The surface that the binder covers on its target, a PD-(D/E)XK nuclease domain-containing protein from Coprobacillaceae, runs from a group of helices onto the neighbouring strands. It is largely hydrophobic, with charged residues around the rim. The binder is a 78-residue minibinder that lays two helices across it.

Target sequence: GNVINAIDYLSDVLENSISYYDNYESFYHGFMIGFLKADGYEVKSNRESGKGRFDIALIPARKTKTCIVIECKHSFHEDDLIEDSQKAAKQIERNDYLKSFESKGYRQVLGYGISFYKKQCYVTKV

Starting binder sequence: SDQELYTELVKKMMDLAEEMLQEKKKAFREFKEKRENKEGGKTDEELLAELLEKFREINEKYEKKRQKAAAEYLEKVN

A model of the two together, with the target as the first chain:
């Protein structure tokens, strides 16, 4: 595209506060990048396009280390943060992720539902 | 607690995302100023290419910061 189209896109993404907080892709990639090179860990993730949701499993090569399961939701309002984090935690329970990893022999499995709104987040431990 | 450690990691990751955004906003603002002033006789395309390279550098800087934060968290929970 031409430079004018690029400037319009960058202005929308960088300077529009709504587009800024829809920058959840950047958060997802940052989280993934942070753990992809973690010593002794495999990262598995799923992402639902258009729903503001992703899940991540951090799976240690050694079953004596901690396995971590994360369900993330993008809230539409600050007032939704607590409820959305609780829904995310219940989704981890409903899918039996913790029990599945425990049955495979992982000594400790931690699960977290997390929600994001702008600069705020709320965490619910499963 | 494990929840406190995880919450601290999430807040750190969000802070890093904000810092990265502010660096990109500054780079974009400088690009617009250079473009308006026709600095150095460069074309708009050359100026945009320089901005995108700056973004790549900013991305790499913050990828390393996130990797460090993740490694520190994993050390504490293991």
């Amino acid at each position: 595209g031409n430079v004018i189209n690029a400037i319009d896109y960058l202005s929308d993404v960088l300077e529009n506060s709504i587009s800024y907080y829809d920058n959840y892709e950047s958060f997802y990639h940052g989280f993934m990048i942070g753990f992809l090179k973690a010593d002794g860990y495999e990262v598995k993730s799923n992402r639902e396009s258009g729903k503001g949701r992703f899940d991540i499993a951090l799976i240690p090569a050694r079953k004596t280390k901690t396995c971590i399961v994360i369900e993330c939701k993008h809230s539409f309002h600050e007032d939704d943060l607590i409820e959305d984090s609780q829904k995310a935690a219940k989704q981890i329970e409903r899918n039996d992720y913790l029990k599945s990893f425990e049955s495979k022999g992982y000594r400790q499995v931690l699960g977290y539902g997390i929600s994001f709104y702008k600069k705020q987040c709320y965490v619910t431990k499963v | 607690s494990d929840q406190e450690l995880y919450t601290e990691l999430v807040k750190k990751m969000m802070d890093l995302a904000e810092e990265m955004l502010q660096e990109k906003k500054k780079a974009f603002r400088e690009f617009k100023e250079k473009r308006e002033n026709k600095e150095g006789g460069k074309t708009d395309e050359e100026l945009l290419a320089e901005l995108l390279e700056k973004f790549r550098e900013i991305n790499e800087k913050y990828e390393k910061k996130r990797q460090k934060a993740a490694a520190e968290y994993l050390e504490k929970v293991n």

All structures and binding effects described here are computed, and none has been measured. Each trial makes swaps in the working design, the best binder so far, and is compared with it. The swaps are carried forward only if predicted binding improves.

## Trial 1: L51Y and Q67R

In the binder's second helix, L51 grazes target L10, while Q67 brushes target I33, G34 and K37. With L51Y and Q67R, what happens to predicted binding is that it goes down. The complex has no reliable pose, so the new contacts are unknown. Tyrosine may be too bulky, or arginine may be repelled by the target's K37.

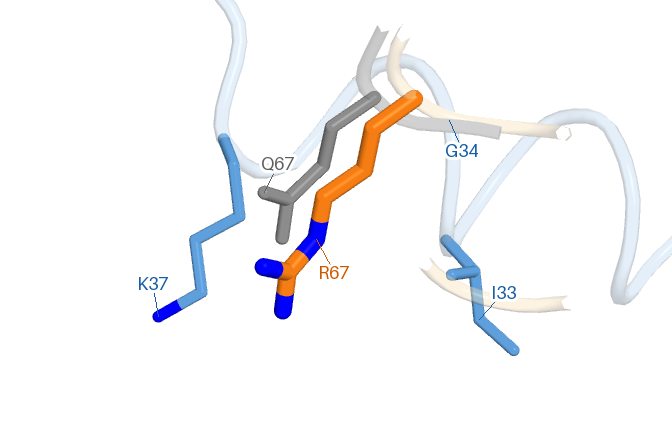
Q67R beside target I33, G34 and K37, with the old side chain gray, the new one orange and target residues blue. These views use one predicted model apiece and draw its polar contacts as dashes; the description keeps to bonds found in a majority of the models.

## Trial 2: D2Y and F55I

D2 opens the first helix, resting on target L110 and making a backbone hydrogen bond to Y112. F55, in the second, lies against target L10 and L14. The D2Y/F55I variant, modelled with the target, is seemingly a weaker binder. Its placement is again uncertain, leaving no contacts to explain the loss.

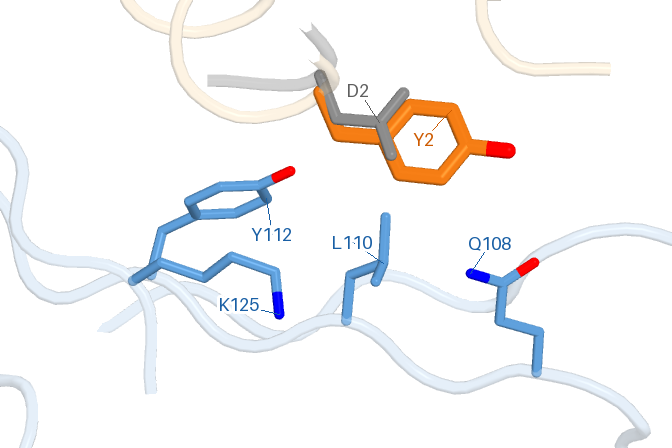
D2Y with target Q108, L110, Y112 and K125.

## Trial 3: Q3L, E18D and K25R

Along the first helix, Q3 skims target Y112, V123 and K125, E18 forms a salt bridge with target K119, and K25 leans on target L14. In simulations, the Q3L/E18D/K25R variant is predicted to bind more favorably, and it becomes the working design. L3 settles onto the strand residues that glutamine only skimmed, D18 keeps the salt bridge, and R25 adds hydrogen bonds to target S17 and the L14 backbone. Better nonpolar burial and the new bonds may both contribute.

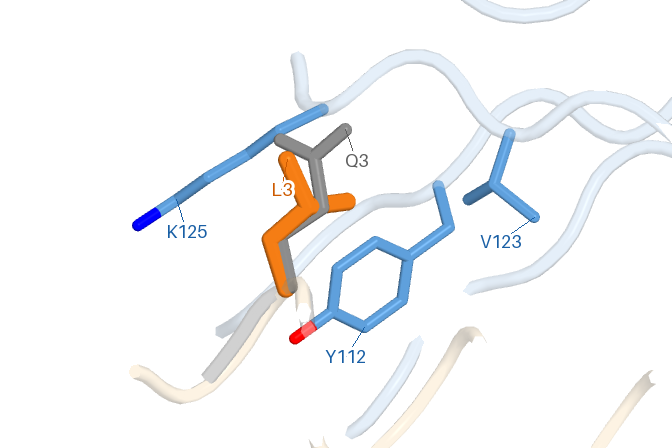
Q3L with target Y112, V123 and K125.

## Trial 4: Y6F and A17M

Binder Y6 sits among target F31, I70, Y112, I114 and V123, while A17, further along the first helix, hardly reaches target S26. Following Y6F and A17M, the binder is expected to bind much more tightly, and both swaps are kept. F6 has the same neighbours as tyrosine, and M17 extends onto target S26 and F27. Removing a hydroxyl from a greasy pocket probably helps, as may filling the space beside alanine.

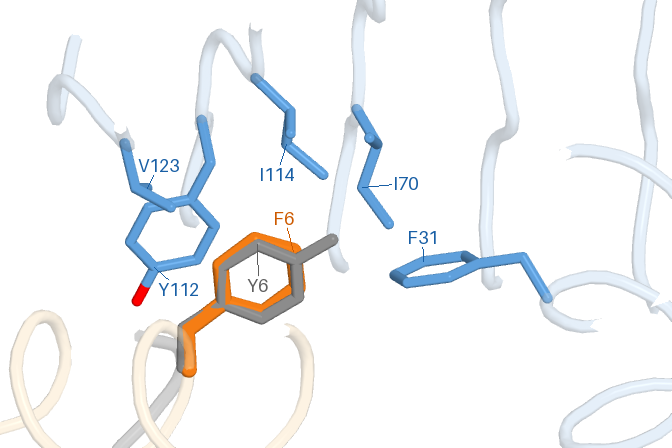
Y6F with target F31, I70, Y112, I114 and V123.

## Trial 5: L21K and F31Q

In the first helix, L21 contacts target L14, Y20 and Y21, and the binder's F31 contacts target I7. With L21K and F31Q in place, predicted binding stays about level. K21 only brushes target I18, D22 and S26, and Q31 has no lasting partner, which suggests that neither original hydrophobic contact is essential.

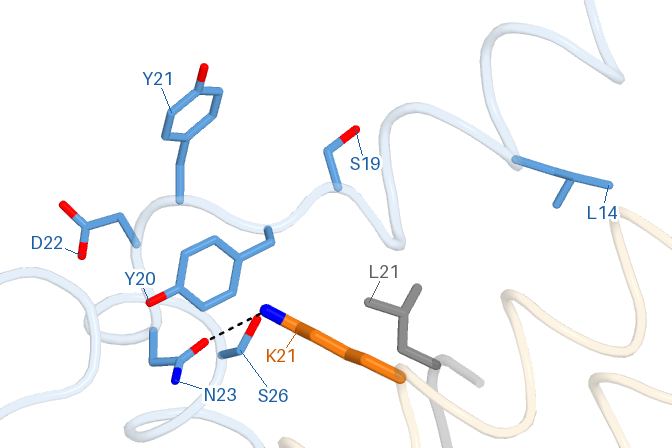
L21K with target L14, Y20, Y21, D22 and S26.

## Trial 6: M14L and F28I

Binder M14 lies against target F27, K119, Q120 and C121, and F28 spans target I7, L10, S11, L14 and E15. Under M14L and F28I, computed binding stays put. The leucine retains target F27 and C121 and picks up F116, while the isoleucine meets only E15 and I18. Both first-helix sites appear to accept other hydrophobic shapes.

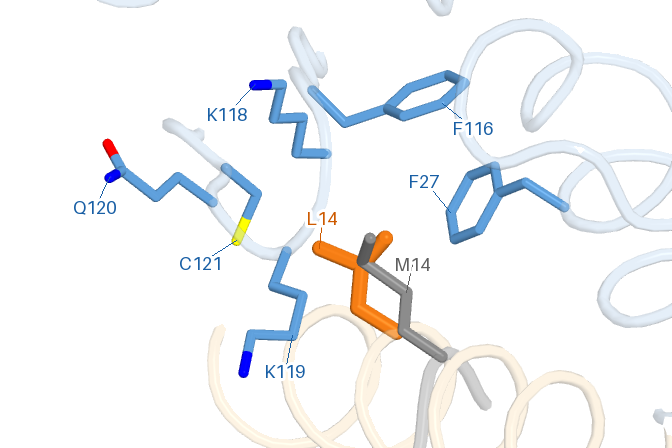
M14L with target F27, F116, K119, Q120 and C121.

## Trial 7: F6Y and D18E

Binder F6 occupies the pocket around target I70 and I114, and D18 now bonds to target Y21 as well as K119. The modelled F6Y/D18E variant is seemingly a far weaker binder. Y6 loses target F31, E18 keeps only the salt bridge, and binder M17 slips off target S26. The cost of burying the hydroxyl again is a plausible cause, though the longer acid may share the blame.

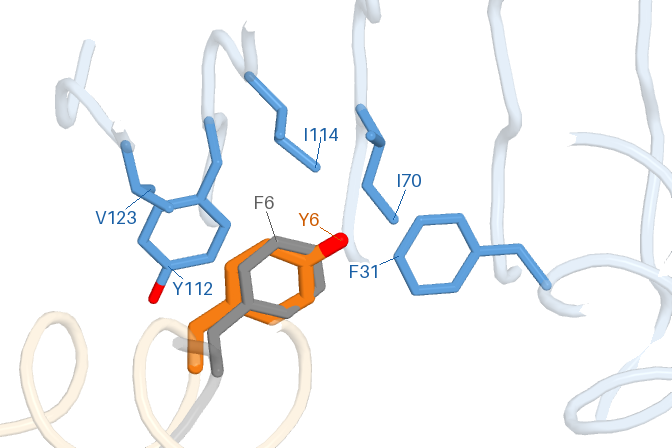
F6Y with target F31, I70, Y112, I114 and V123.

## Trial 8: D18W and E63F

Binder D18 engages target Y21 and K119, while E63, in the second helix, rests on target I33. In simulations, the D18W/E63F variant is predicted to bind about as favorably as the working design. W18 lies against K119 without a salt bridge, and F63 stays on I33. The charge pair seems dispensable, unless the added aromatic surface compensates for it.

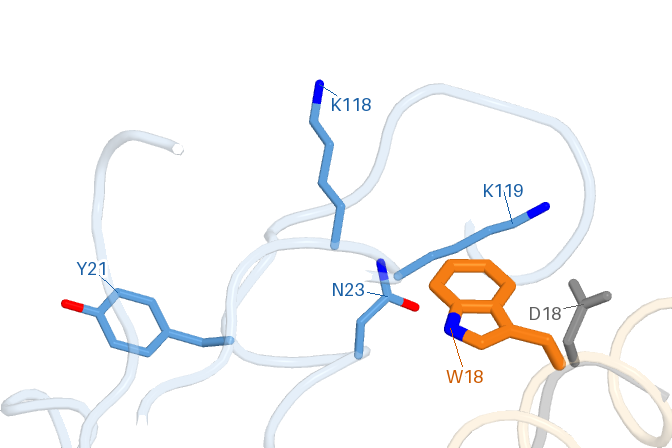
D18W with target Y21, N23, K118 and K119.

## Trial 9: E45A and F55L

In the second helix, E45 touches target V3, and F55 covers target L10 and L14. Following E45A and F55L, the binder should, by prediction, hold the target about as tightly as before. A45 just grazes target I7, and L55 target L14. This stretch apparently contributes little, so losing the ring at position 55 is an unlikely explanation, by itself, for trial 2.

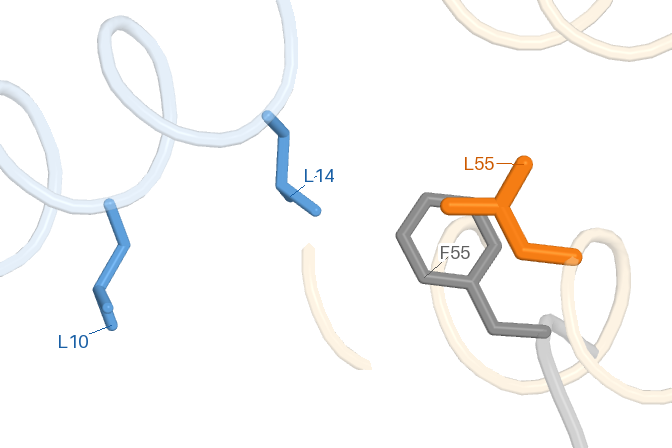
F55L with target L10 and L14.

## Trial 10: L3V and R66K

Binder L3 sits on target Y112, V123 and K125, and R66, in the second helix, sits over target G30. With L3V and R66K in place, computed binding holds steady. V3 gives up target V123 but keeps the other partners, and K66 remains on G30. Each swap preserves the chemistry of its site, which probably explains the tolerance.

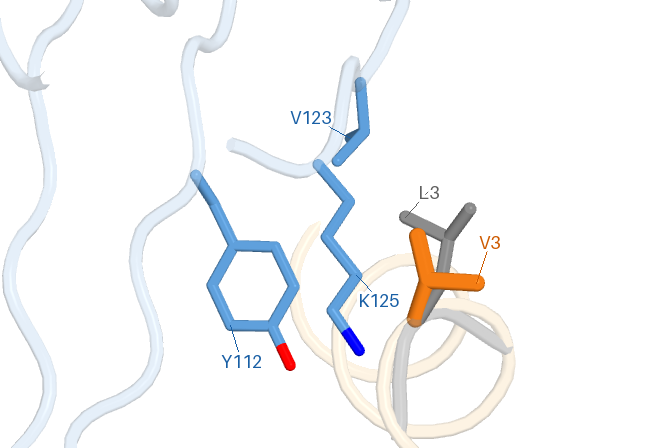
L3V with target Y112, V123 and K125.

## Trial 11: F6Y, D18E and R25K

Binder F6 fills the hydrophobic pocket, D18 engages target Y21 and K119, and R25 bonds to the backbone of target L14. With F6Y, D18E and R25K, predicted binding goes down sharply. Y6 loses target F31 and I114, and K25 loses the hydrogen bond. E18 still reaches both Y21 and K119. Since position 18 also tolerated tryptophan, suspicion falls on tyrosine 6, although no trial isolates it.

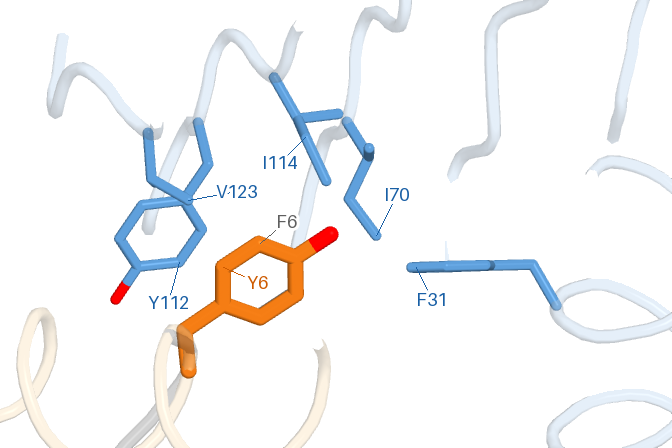
F6Y with target F31, I70, Y112, I114 and V123.

## Trial 12: R25K, L51A and E63H

Binder R25 bonds to the target's L14 backbone, L51 lightly touches target L10, and E63 meets target I33. Modelled in the complex, the R25K/L51A/E63H variant is seemingly no different as a binder. K25 stays on L14 without the bond, A51 loses contact, and H63 remains on I33. Arginine's hydrogen bond therefore looks minor, and R25K is unlikely to have driven the fall in trial 11.

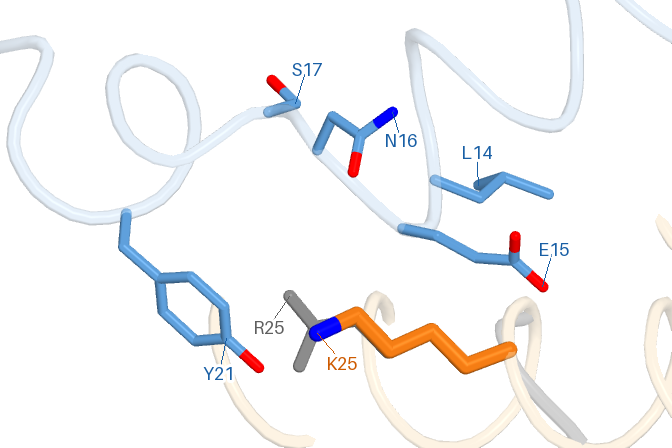
R25K with target L14, E15, N16, S17 and Y21.

## Trial 13: L3W and M13Y

In the first helix, L3 lies on target Y112, V123 and K125, and M13 on target F31. In simulations, the L3W/M13Y variant has about the same computed affinity as the working design. W3 keeps those partners and bonds to the target's V123 backbone, while Y13 adds target G30. There seems to be room for rings at both sites, but no net reward.

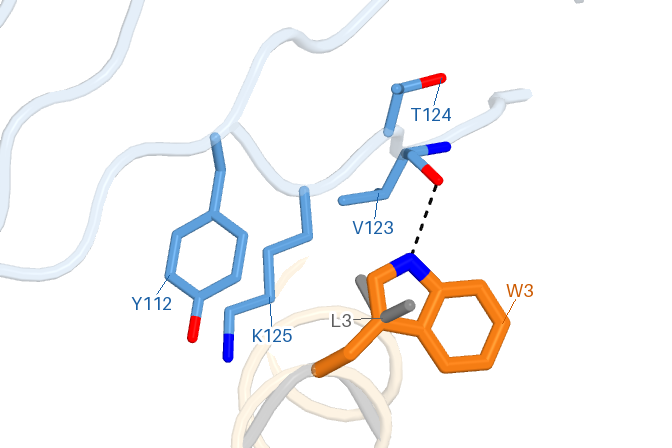
L3W with target Y112, V123, T124 and K125.

## Trial 14: D2W, F28M and V77I

Binder D2 touches target L110, bonds to Y112 and pairs with K125. F28 spreads over the target helix from I7 to E15, and V77, ending the second helix, makes a backbone bond to target T66. Following D2W, F28M and V77I, the binder is expected to bind about as tightly as before. W2 trades the salt bridge for contact with target Q108, M28 touches only target L14, and I77 adds target I68. Gains and losses may cancel, but a ring at position 2 is evidently tolerable here.

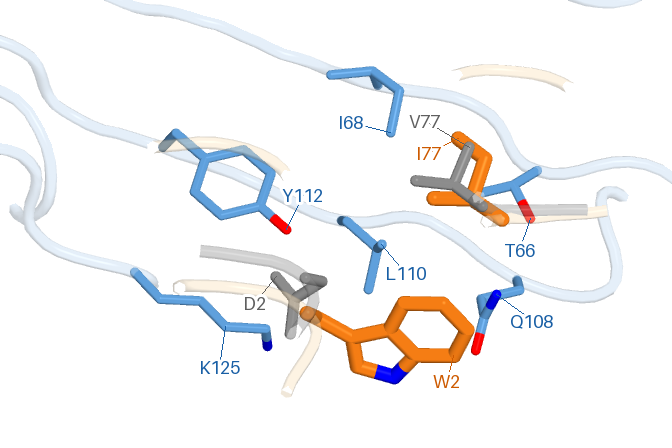
D2W and V77I with target T66, I68, Q108, L110, Y112 and K125.

## Trial 15: L3H, M17H and Y73S

Binder L3 contacts target Y112, V123 and K125, M17 covers target S26 and F27, and Y73, in the second helix, lies on target F35 and I68. With L3H, M17H and Y73S in place, predicted binding falls. H3 bonds to the target's V123 backbone but leaves Y112, H17 keeps only F27, and S73 makes no lasting contact. Reduced hydrophobic cover is the likely cause, though it cannot be assigned to one site.

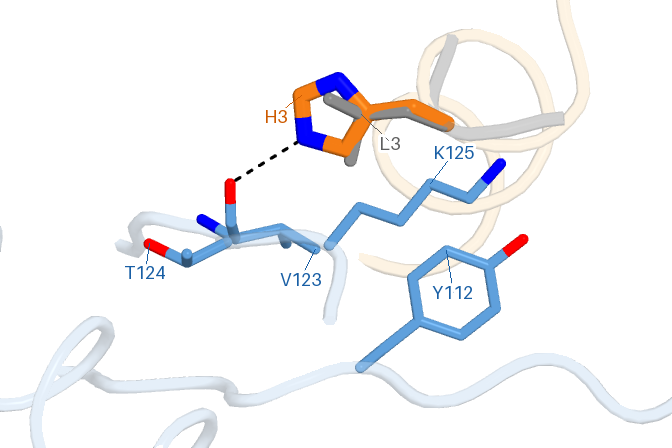
L3H with target Y112, V123, T124 and K125.

## Trial 16: L21A and A70V

Binder L21 touches target L14, Y20 and Y21, while A70, in the second helix, faces target G34 and F35. Under L21A and A70V, computed binding stays put. A21 loses contact, again suggesting that this leucine is expendable. V70 keeps alanine's partners, so a little extra bulk appears to fit.

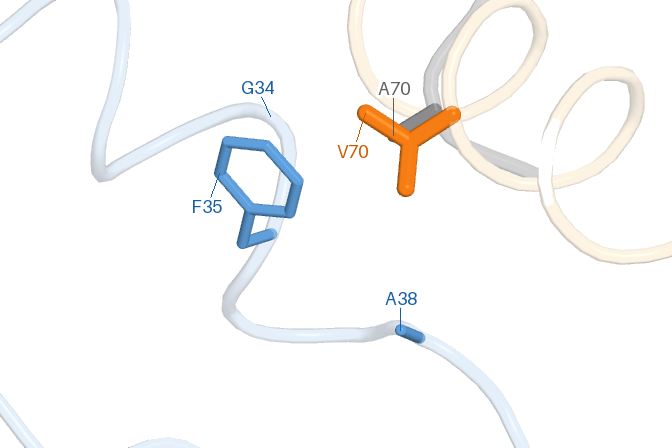
A70V with target G34, F35 and A38.

## Trial 17: K32R and E63R

K32, in the first helix, forms a salt bridge with target E15, and binder E63 rests on target I33. The modelled K32R/E63R variant is seemingly neither stronger nor weaker. Both interactions persist. Position 63 has now accepted acidic, basic and aromatic residues, so its contact probably depends little on the tip of the side chain.

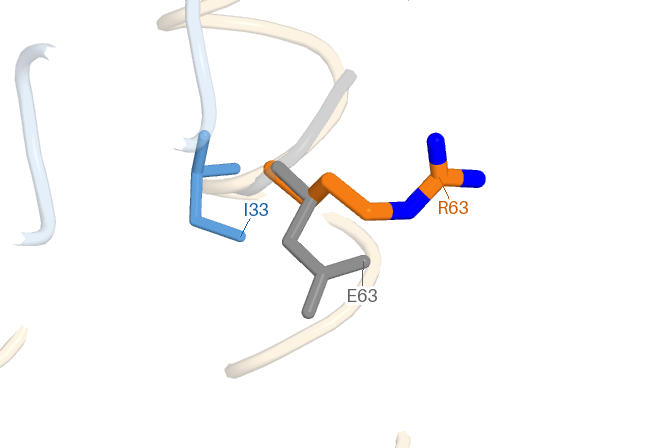
E63R with target I33.

## Trial 18: E57K and R66M

In the second helix, E57 has no regular target partner, and R66 lies over target G30. In simulations, the E57K/R66M variant is predicted to bind more favorably, and both swaps are kept. K57 still makes no steady contact, whereas M66 covers target G30 and I33, and binder M13 gains target G30 and F35. An uncharged chain probably suits this nonpolar patch better than arginine or lysine, although an indirect effect of K57 remains possible.

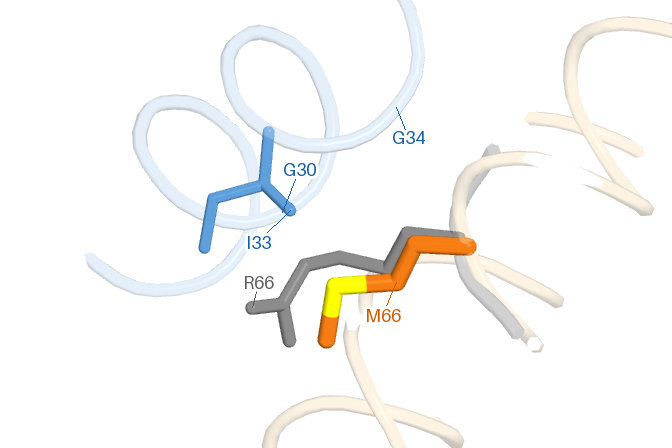
R66M with target G30, I33 and G34.

## The resulting design

The best design overall comes from trial 18 and carries Q3L, Y6F, A17M, E18D, K25R, E57K and R66M. It has a confidently modelled interface and is predicted to bind far better than the starting design.

Final binder sequence: SDLELFTELVKKMMDLMDEMLQEKRKAFREFKEKRENKEGGKTDEELLAELLEKFRKINEKYEKKMQKAAAEYLEKVN

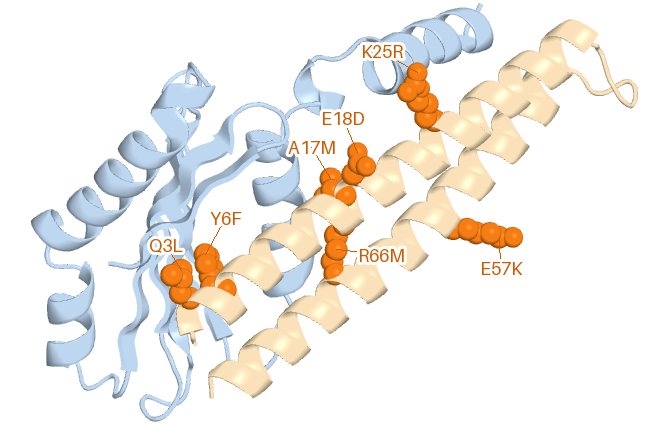
The whole final complex, with the target pale blue, the binder pale orange and side chains that differ from the start as orange spheres.

The predictions favor hydrophobic cover of the target's strands and the helix running from S26 to F35, though every improvement came from swaps made together. They point most strongly to phenylalanine at binder position 6, against target I70, Y112, I114 and V123. They also favor leucine, valine or tryptophan at position 3, and methionine at 17 and 66, flanking target G30. Binder M13, M14, A70, Y73 and L74 complete the cover over target F27, F31 and F35.

At the rim, binder D2, D18 and K32 pair with target K125, K119 and E15, although the first two can give way to tryptophan with little predicted change. Positions 21, 28, 31 and 63 are also permissive. The predictions argue against tyrosine at 6, at least alongside glutamate at 18, and against making positions 3, 17 and 73 polar together. The pairs L51Y/Q67R and D2Y/F55I are likewise disfavored, for reasons the models leave open.